# Tuning a minibinder against a Prauserella rugosa aldolase

The starting design is an 80-residue helical minibinder that lays its first two helices against a largely helical face of the target, the 2-dehydro-3-deoxyphosphogluconate aldolase/(4S)-4-hydroxy-2-oxoglutarate aldolase of Prauserella rugosa. Every structure and binding outcome here is computed rather than measured.

Target sequence: MAHDILDQVRRHRAMVIFRGQSPRECLSLAEVLHGEGIRLFEVTLNSADPFAAITALRAEYGDELPVGAGTVLTAADVERAADAGAQFVVSPHVDEDVLARAGQLGLGTVPGAFTATEVVRAVRLGADVVKVFPISPVGAEHIRQLRGPLPDVPMMATGGVGPELAGACLAAGCAGVGVGVQLLGDPSDPPSVRTQARRLRSAIG

Starting binder sequence: SESEDERKRREIRKKLAKQIIEIRREMDERMEKNGPKNEKNKKKKPKVSAELKKVLAALDSDDEALAAKIISDIRDFLRR

Co-folded model of the target and the binder:
Amino acid sequence: MAHDILDQVRRHRAMVIFRGQSPRECLSLAEVLHGEGIRLFEVTLNSADPFAAITALRAEYGDELPVGAGTVLTAADVERAADAGAQFVVSPHVDEDVLARAGQLGLGTVPGAFTATEVVRAVRLGADVVKVFPISPVGAEHIRQLRGPLPDVPMMATGGVGPELAGACLAAGCAGVGVGVQLLGDPSDPPSVRTQARRLRSAIG
Amino acid sequence: SESEDERKRREIRKKLAKQIIEIRREMDERMEKNGPKNEKNKKKKPKVSAELKKVLAALDSDDEALAAKIISDIRDFLRR
Repeated sequence: MAHDILDQVRRHRAMVIFRGQSPRECLSLAEVLHGEGIRLFEVTLNSADPFAAITALRAEYGDELPVGAGTVLTAADVERAADAGAQFVVSPHVDEDVLARAGQLGLGTVPGAFTATEVVRAVRLGADVVKVFPISPVGAEHIRQLRGPLPDVPMMATGGVGPELAGACLAAGCAGVGVGVQLLGDPSDPPSVRTQARRLRSAIG
Repeated sequence: SESEDERKRREIRKKLAKQIIEIRREMDERMEKNGPKNEKNKKKKPKVSAELKKVLAALDSDDEALAAKIISDIRDFLRR
């Protein structure tokens, strides 16, 4: 059965993104973030040893903490992510080969888009959720305007989104937000992310 | 609230996750040290990957004992 990433985004609302952290850093950060109520994670493939991090997170948390691979650029990346136990893939772009391969392997899909044309293309190619990226340069109003003609497309606002902007993007109608862990604190000091994770959890309701 | 048994299972899973990281790191180091004539490690890498998938499947079924046994068997296999 295919993973229902849209359901997970609607339930948990915030996906925290580990970019560049080691597997042990990811485990330590996830413990703090899980303690603050965060339940959805992405490990970017341009990180150090990302597949070990994905497998380790999957082993520790099982279905309690859905884990995906981010910065997925090719069908081969999709295959490697699936082999490591990722349940969904996030790409910065709309790529037919990535989406097709993810579908064949039963993974959830979250391709990145910025313009209405790209959003519509992602939907036509079967995207489960469209990552609207990058958001901080334009703010939540970009989401609100895309949703005018496209009110039924589930969107996840990503790119420079911290706790305050997360709230604005959800109010604009996003299904969820993607938040880089570095916006919550110093990833090399896992306890340092606790206060901003609590703020994020509060902002997303 | 979490029962004593649930807390112990979570602690077991934390240890297993760390062992998975060490297994993948060990396999990567073996691939680097042997250079282009690494046929023995080439055969070991796909088998280690397949066994780790079995670890995840066991954990998806809440069978921590089986997962631990498979991990132990992977470590024995890597010593051969």

On helix 1, the binder's A17, I20 and I21 cover a patch formed by the target's P23, R24, L27, T55 and A56. On helix 2, the binder's L56 and L59 meet the target around A59. Salt bridges border this center, joining binder R10, K14, E22, K53 and D60 to target E64, E31, R24, D83 and R58, respectively.

Mutations always name binder residues. Each mutant is built from and compared with the incumbent, the best design so far.

## 1. R13K and L56K

Binder R13 rests against target E60, while binder L56 packs against target T55, R58 and A59. The predicted outcome of changing both to lysine is a large loss of binding.

The mutant has no reliable docked arrangement. L56K probably forces a charge into a packed site beside the positive target R58, although R13K may share the blame.

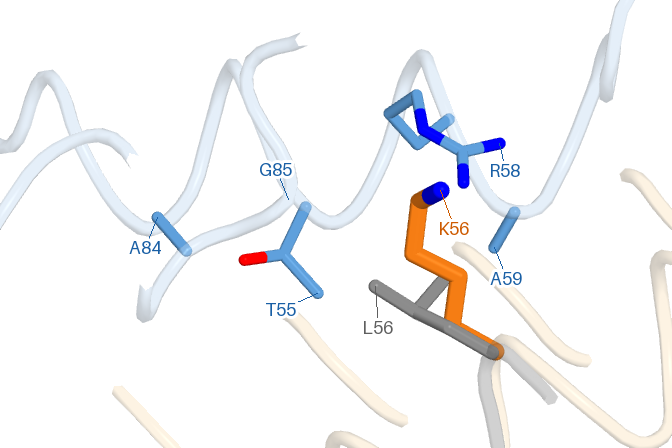
L56K is overlaid on the earlier pose near target T55, R58 and A59, with the old side chain gray, the new one orange and target residues blue. The close-ups each come from a single predicted structure, whose polar contacts are dashed; the text goes by what most predictions agree on, which may be fewer bonds.

## 2. K14L and A17K

Binder K14 forms a salt bridge with target E31 and leans on E60. Binder A17 touches target L27 and A56. Together, K14L and A17K are a heavy predicted loss for binding.

No convincing complex emerges. Leucine cannot keep the salt bridge, and lysine may be too long for alanine's place, but the two effects cannot be separated here.

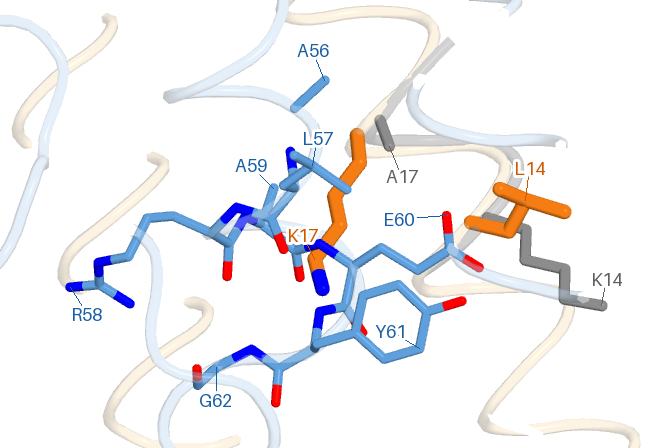
A17K and K14L are overlaid on the earlier pose beside target residues A56 through G62.

## 3. S49I

Binder S49, on helix 2, only grazes target D83. Our model suggests that S49I enhances recognition of the target.

The isoleucine packs against D83, and its larger, branched side chain probably fills space that serine leaves open. The gain comes even though binder R10 loses its salt bridge to target E64. S49I is carried forward in the new incumbent.

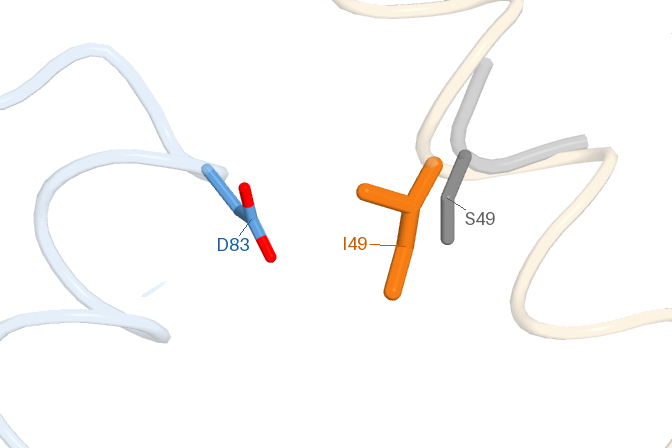
S49I is shown next to target D83.

## 4. A17L

This mutant changes only binder A17, whose methyl group sits against target L27 and A56. The likely effect of A17L is that binding gets much weaker.

The binder finds no dependable pose. Leucine is nonpolar and comfortable in a helix, so size is the probable problem: the surfaces seem to approach too closely to admit it.

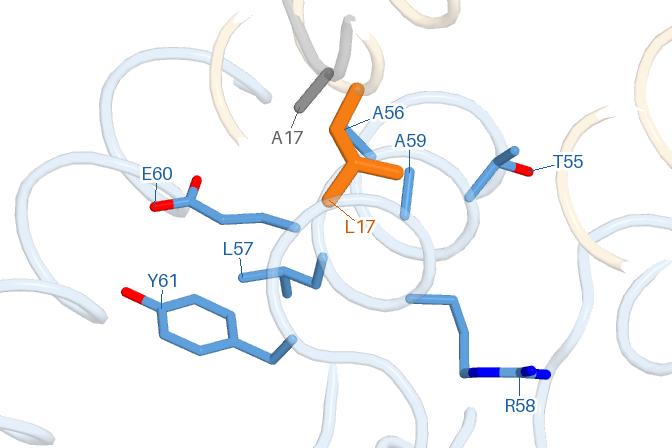
A17L is overlaid on the earlier pose beside target residues T55 through Y61.

## 5. A17M and R24H

Binder A17 touches target L27 and A56, and in the incumbent, binder R24 lies against target F51 and A52. A17M with R24H yields a binder predicted to grip the target far less firmly.

Its placement on the target is uncertain. Crowding at position 17 would fit the leucine result, even for flexible methionine, but the histidine's contribution is unknown.

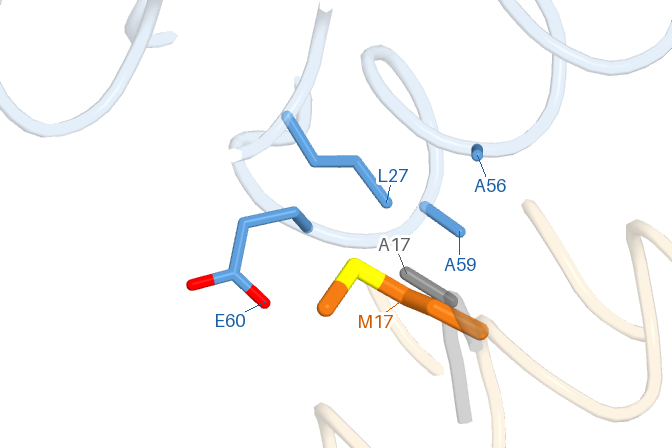
A17M is shown with target L27, A56, A59 and E60.

## 6. A17Y

Here an aromatic ring replaces the methyl group of binder A17, next to target L27 and A56. Measured against the incumbent's prediction, the computed outcome for A17Y is a large loss.

Again, no trustworthy pose appears. Charged, aliphatic and aromatic replacements all exceed alanine in size, which makes lack of room the simplest shared explanation.

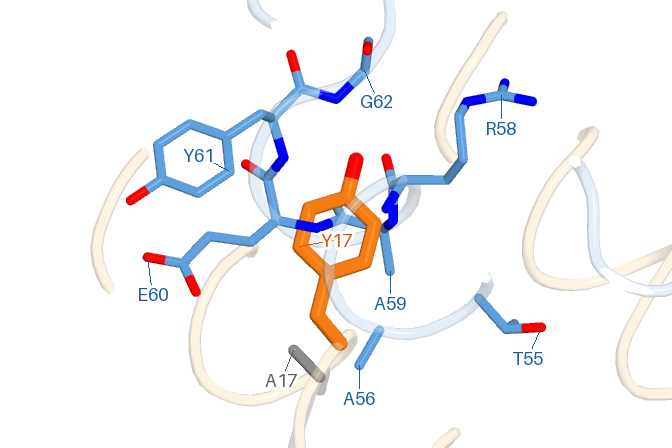
A17Y is overlaid on the earlier pose near target A56, A59 and E60.

## 7. R24Y and D28N

Binder R24 packs against target F51 and A52, while binder D28 sits close to another negative charge, target D49. R24Y with D28N is a predicted gain for binding.

The tyrosine keeps both contacts, adds packing against target T55 and hydrogen-bonds to it. The asparagine only brushes D49. A ring with a polar tip plausibly suits this partly nonpolar patch, and a neutral amide should relieve the repulsion. Neither mutation is tested alone, so they share the credit, and both join S49I in the incumbent.

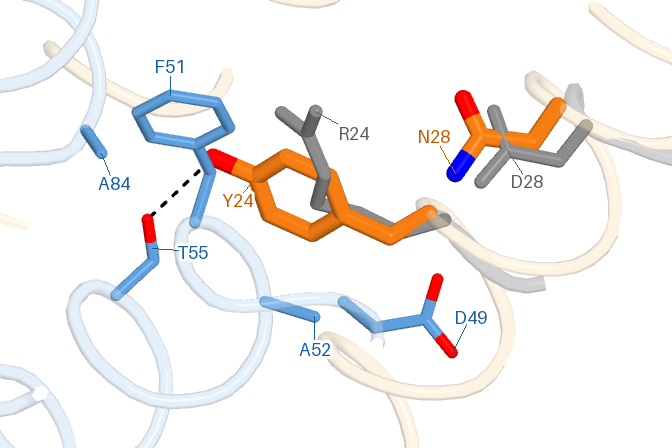
R24Y and D28N are shown with target D49, F51, A52 and T55.

## 8. R25E

Binder R25, on helix 1, has no lasting contact with the target. Our model suggests that reversing its charge with R25E leaves recognition about the same.

The glutamate forms a salt bridge with target R24. However, binder E22 loses its own bridge to that arginine, and binder K18 loses both its packing and its like-charge encounter there. Target R24 appears simply to trade partners. The incumbent stays.

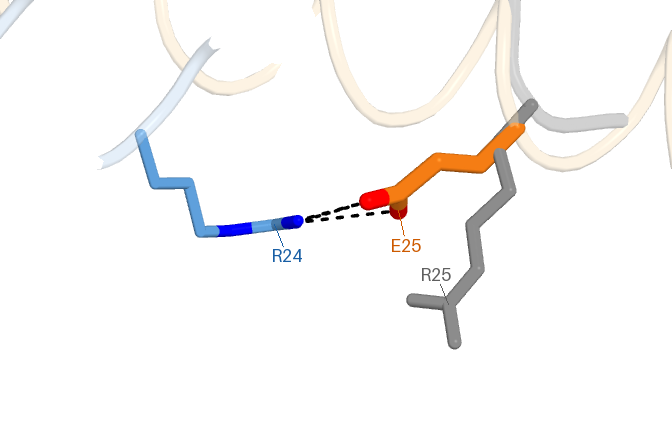
R25E is shown beside target R24.

## 9. M31V and S61Q

Neither binder M31 on helix 1 nor binder S61 on helix 2 touches the target consistently. The likely effect of M31V with S61Q is that binding gets neither stronger nor weaker.

The new side chains make no steady contact either, which probably explains the indifference. Neither is kept.

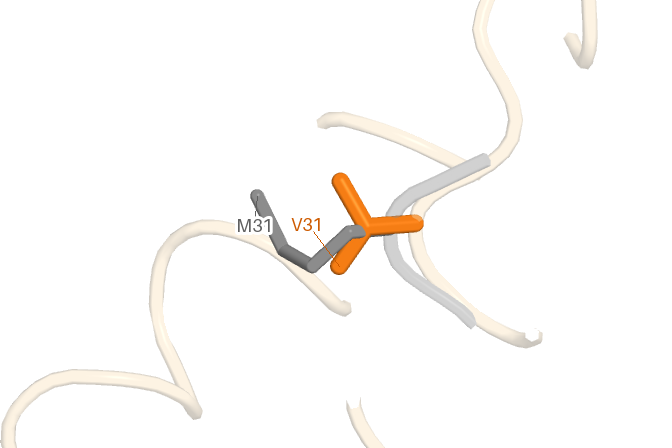
M31V is shown with no target residue close enough to draw.

## 10. I49R and K53R

Binder I49 and K53 both pack against target D83, and K53 also forms a salt bridge with it. Changing both to arginine yields a binder expected to grip less firmly than the incumbent.

Binder R49 still packs against D83, while R53 keeps the bridge but loses the packing. Extra positive charge near an aspartate can look attractive, yet R49 gains no salt bridge. The isoleucine and lysine may simply fit better, though either mutation could cause the loss.

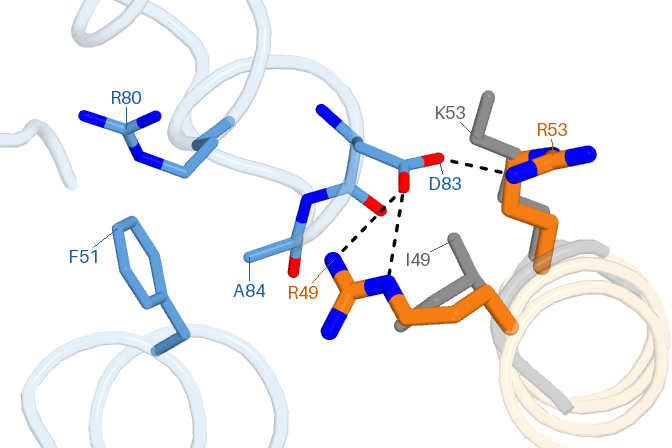
I49R and K53R are shown with target F51, R80, D83 and A84.

## 11. R13A and Y24L

Binder R13 contacts target E60. Binder Y24 covers target F51, A52 and T55 and hydrogen-bonds to T55. For R13A with Y24L, the modelled binding outcome relative to the incumbent is a severe loss.

The mutant does not settle into a credible pose. Alanine probably cannot reach E60, and leucine lacks tyrosine's ring and hydroxyl. Either change, or both, could be responsible.

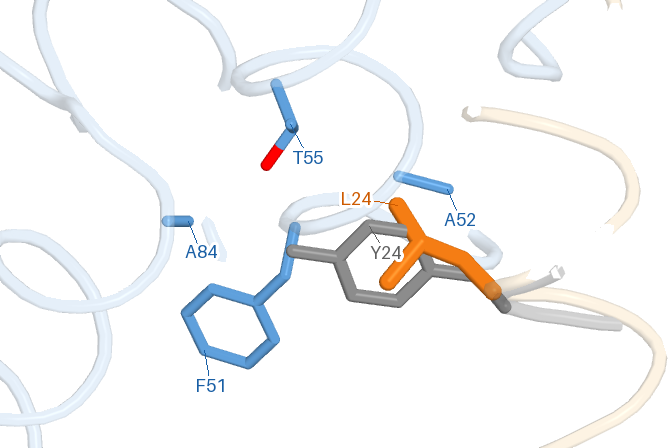
Y24L is overlaid on the earlier pose near target F51, A52 and T55.

## 12. R25E and I71V

Binder R25 and binder I71, which lies on helix 3, both lack steady target contacts. R25E with I71V is predicted to be binding-neutral.

The valine stays clear of the target. Binder E25 again pairs with target R24 while K18 and E22 let go of it, so the same exchange probably cancels out. The incumbent is unchanged.

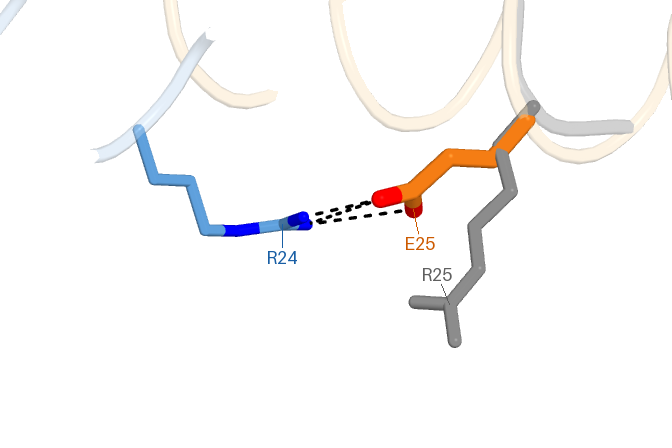
R25E is shown next to target R24.

## 13. K18P and K53A

Binder K18 packs against target R24 despite their like charges, and binder K53 both packs and pairs with target D83. Our model suggests that K18P with K53A greatly hinders recognition.

The binder adopts a different pose, in which its P18 has no steady contact and its A53 only skims target P92. Proline may distort helix 1 because it lacks the backbone hydrogen that a helix needs, and alanine gives up the salt bridge. Their separate costs are unknown.

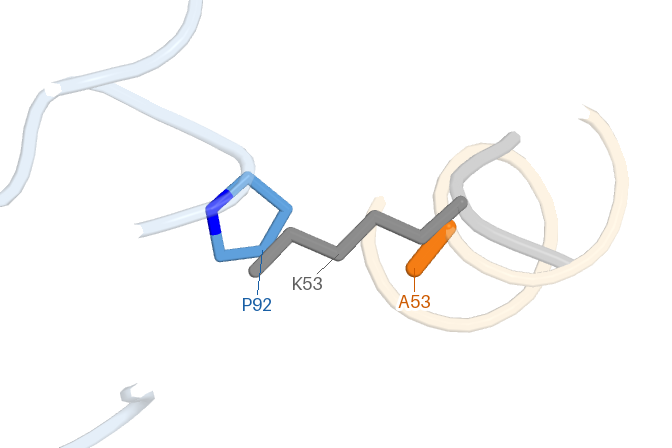
K53A is shown near target P92, with the old binder overlaid on the new pose.

## 14. R10Q

In the incumbent, binder R10 makes only glancing contact with target H34, Y61 and E64. The likely effect of R10Q is that binding gets much weaker.

No well-defined complex is predicted, a result these faint contacts do not explain. One possibility is that arginine's charge provides longer-range attraction to the acidic surface around target E64.

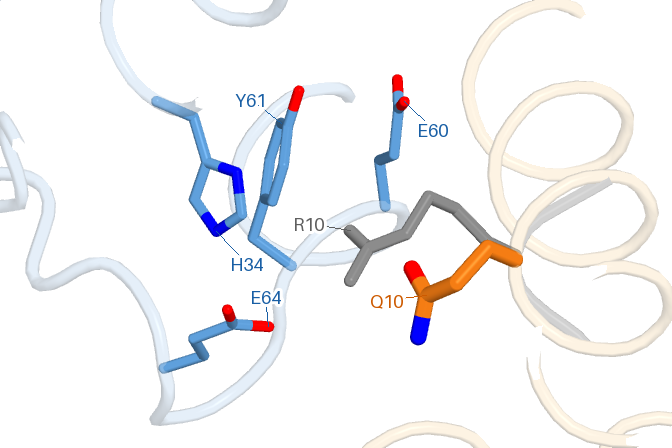
R10Q is overlaid on the earlier pose near target H34, E60, Y61 and E64.

## 15. R25E and R80Q

Binder R80 ends the chain and, like binder R25, has no regular target partner. R25E with R80Q yields a binder predicted to grip about as firmly as the incumbent.

The glutamine makes no steady contact, and binder E25 takes over target R24 from K18 and E22. The terminal charge seems to matter little, and the mutant is set aside.

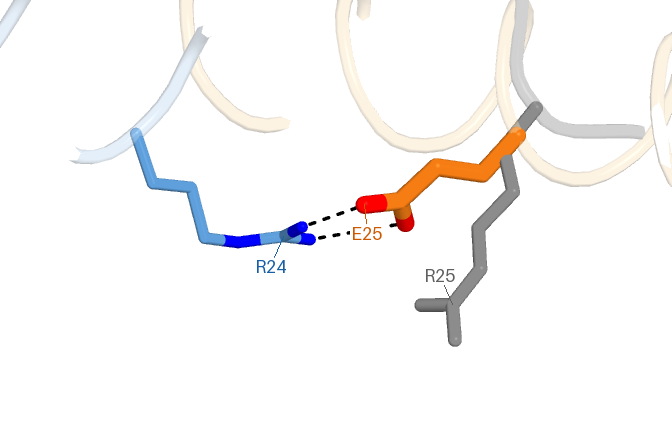
R25E is drawn with target R24.

## 16. K8E and R25E

This mutant reverses the charges of binder K8 and R25, two helix 1 residues without persistent target contacts. Compared with the incumbent, the predicted outcome is a wash.

Binder E8 remains unengaged, while E25 bridges to target R24 at the expense of the K18 and E22 contacts. A more negative helix apparently offers no advantage in itself, and the incumbent remains.

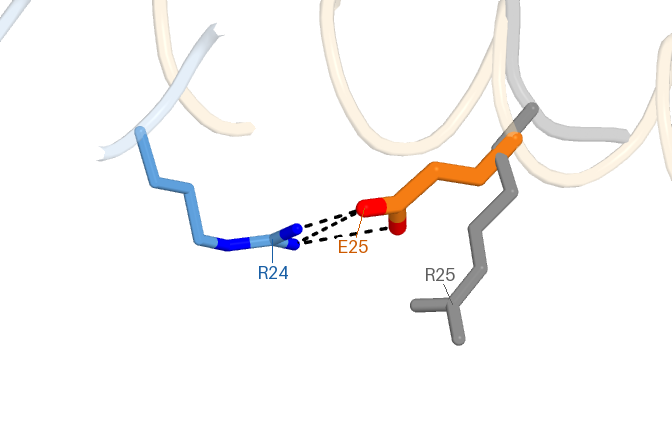
R25E is shown alongside target R24.

## 17. R25E and D62R

Binder D62 lies in a loop, and neither it nor binder R25 holds on to the target. R25E with D62R is computed to be essentially neutral for binding.

Binder R62 finds no partner, and target R24 again leaves binder K18 and E22 for E25. The new salt bridge seems only to replace what is lost, so neither mutation is retained.

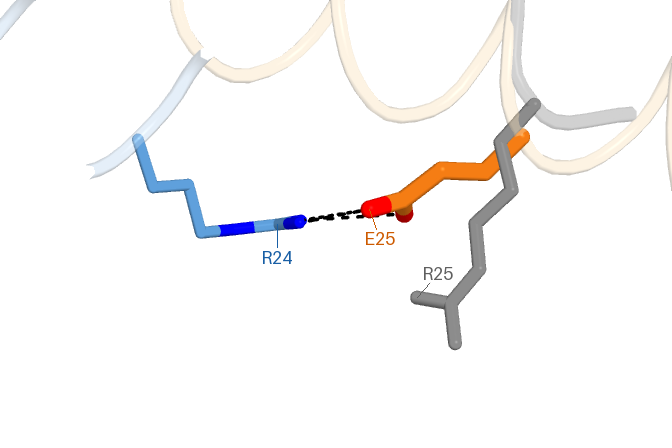
R25E is drawn beside target R24.

## 18. I71V

This mutation shortens binder I71, a helix 3 residue with no steady target contact, by one carbon. Our model suggests that I71V does not appreciably affect recognition.

The valine also stays out of the interface, and the binder presumably absorbs the small change in volume. The incumbent stands.

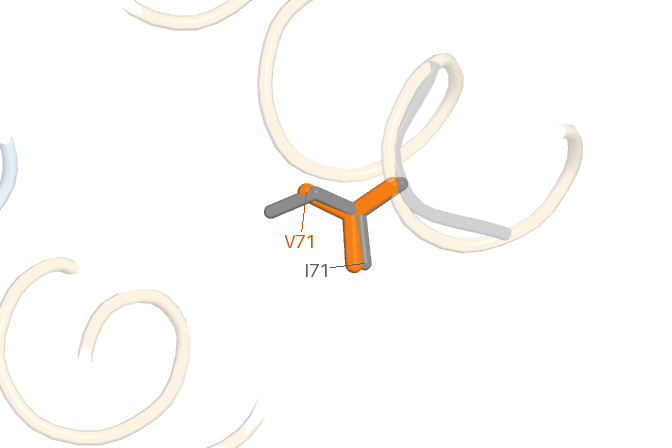
I71V is shown with no target residue near enough to draw.

## What the target wants from a binder

The best design overall is mutant 7, carrying S49I, R24Y and D28N. Its interface is modelled with confidence, and its predicted binding is far better than that of the starting design.

Final binder sequence: SESEDERKRREIRKKLAKQIIEIYREMNERMEKNGPKNEKNKKKKPKVIAELKKVLAALDSDDEALAAKIISDIRDFLRR

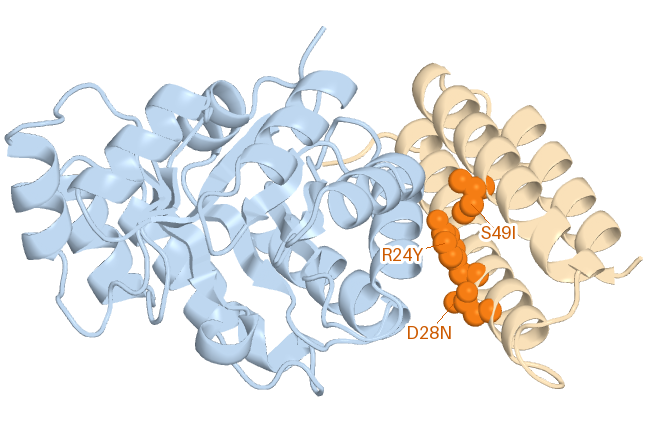
The final complex shows the target in pale blue and the binder in pale orange, with the S49I, R24Y and D28N side chains as orange spheres.

The predictions favor a close-fitting nonpolar center, with alanine at binder position 17 against target A56. Binder I20, I21, L56 and L59 supply the surrounding packing, although none is tested alone. Toward the edge, the favored choices are isoleucine at 49 against target D83, and tyrosine at 24 over target F51, A52 and T55, together with neutral asparagine at 28 near target D49.

Around the rim, the predictions favor keeping arginine at binder position 10. More tentatively, they support binder R13 by target E60 and the salt bridges from binder K14 and K53 to target E31 and D83. Binder E22 and D60 pair with target R24 and R58, and a further acid at 25 merely changes the partner of target R24. The substitutions tried at binder positions 8, 31, 61, 62, 71 and 80 make little predicted difference.

The clearest thing to avoid is extra bulk at binder position 17. On the weaker evidence of paired mutations, the predictions also disfavor a charge at 56, proline at 18, histidine or leucine at 24, and arginines at both 49 and 53.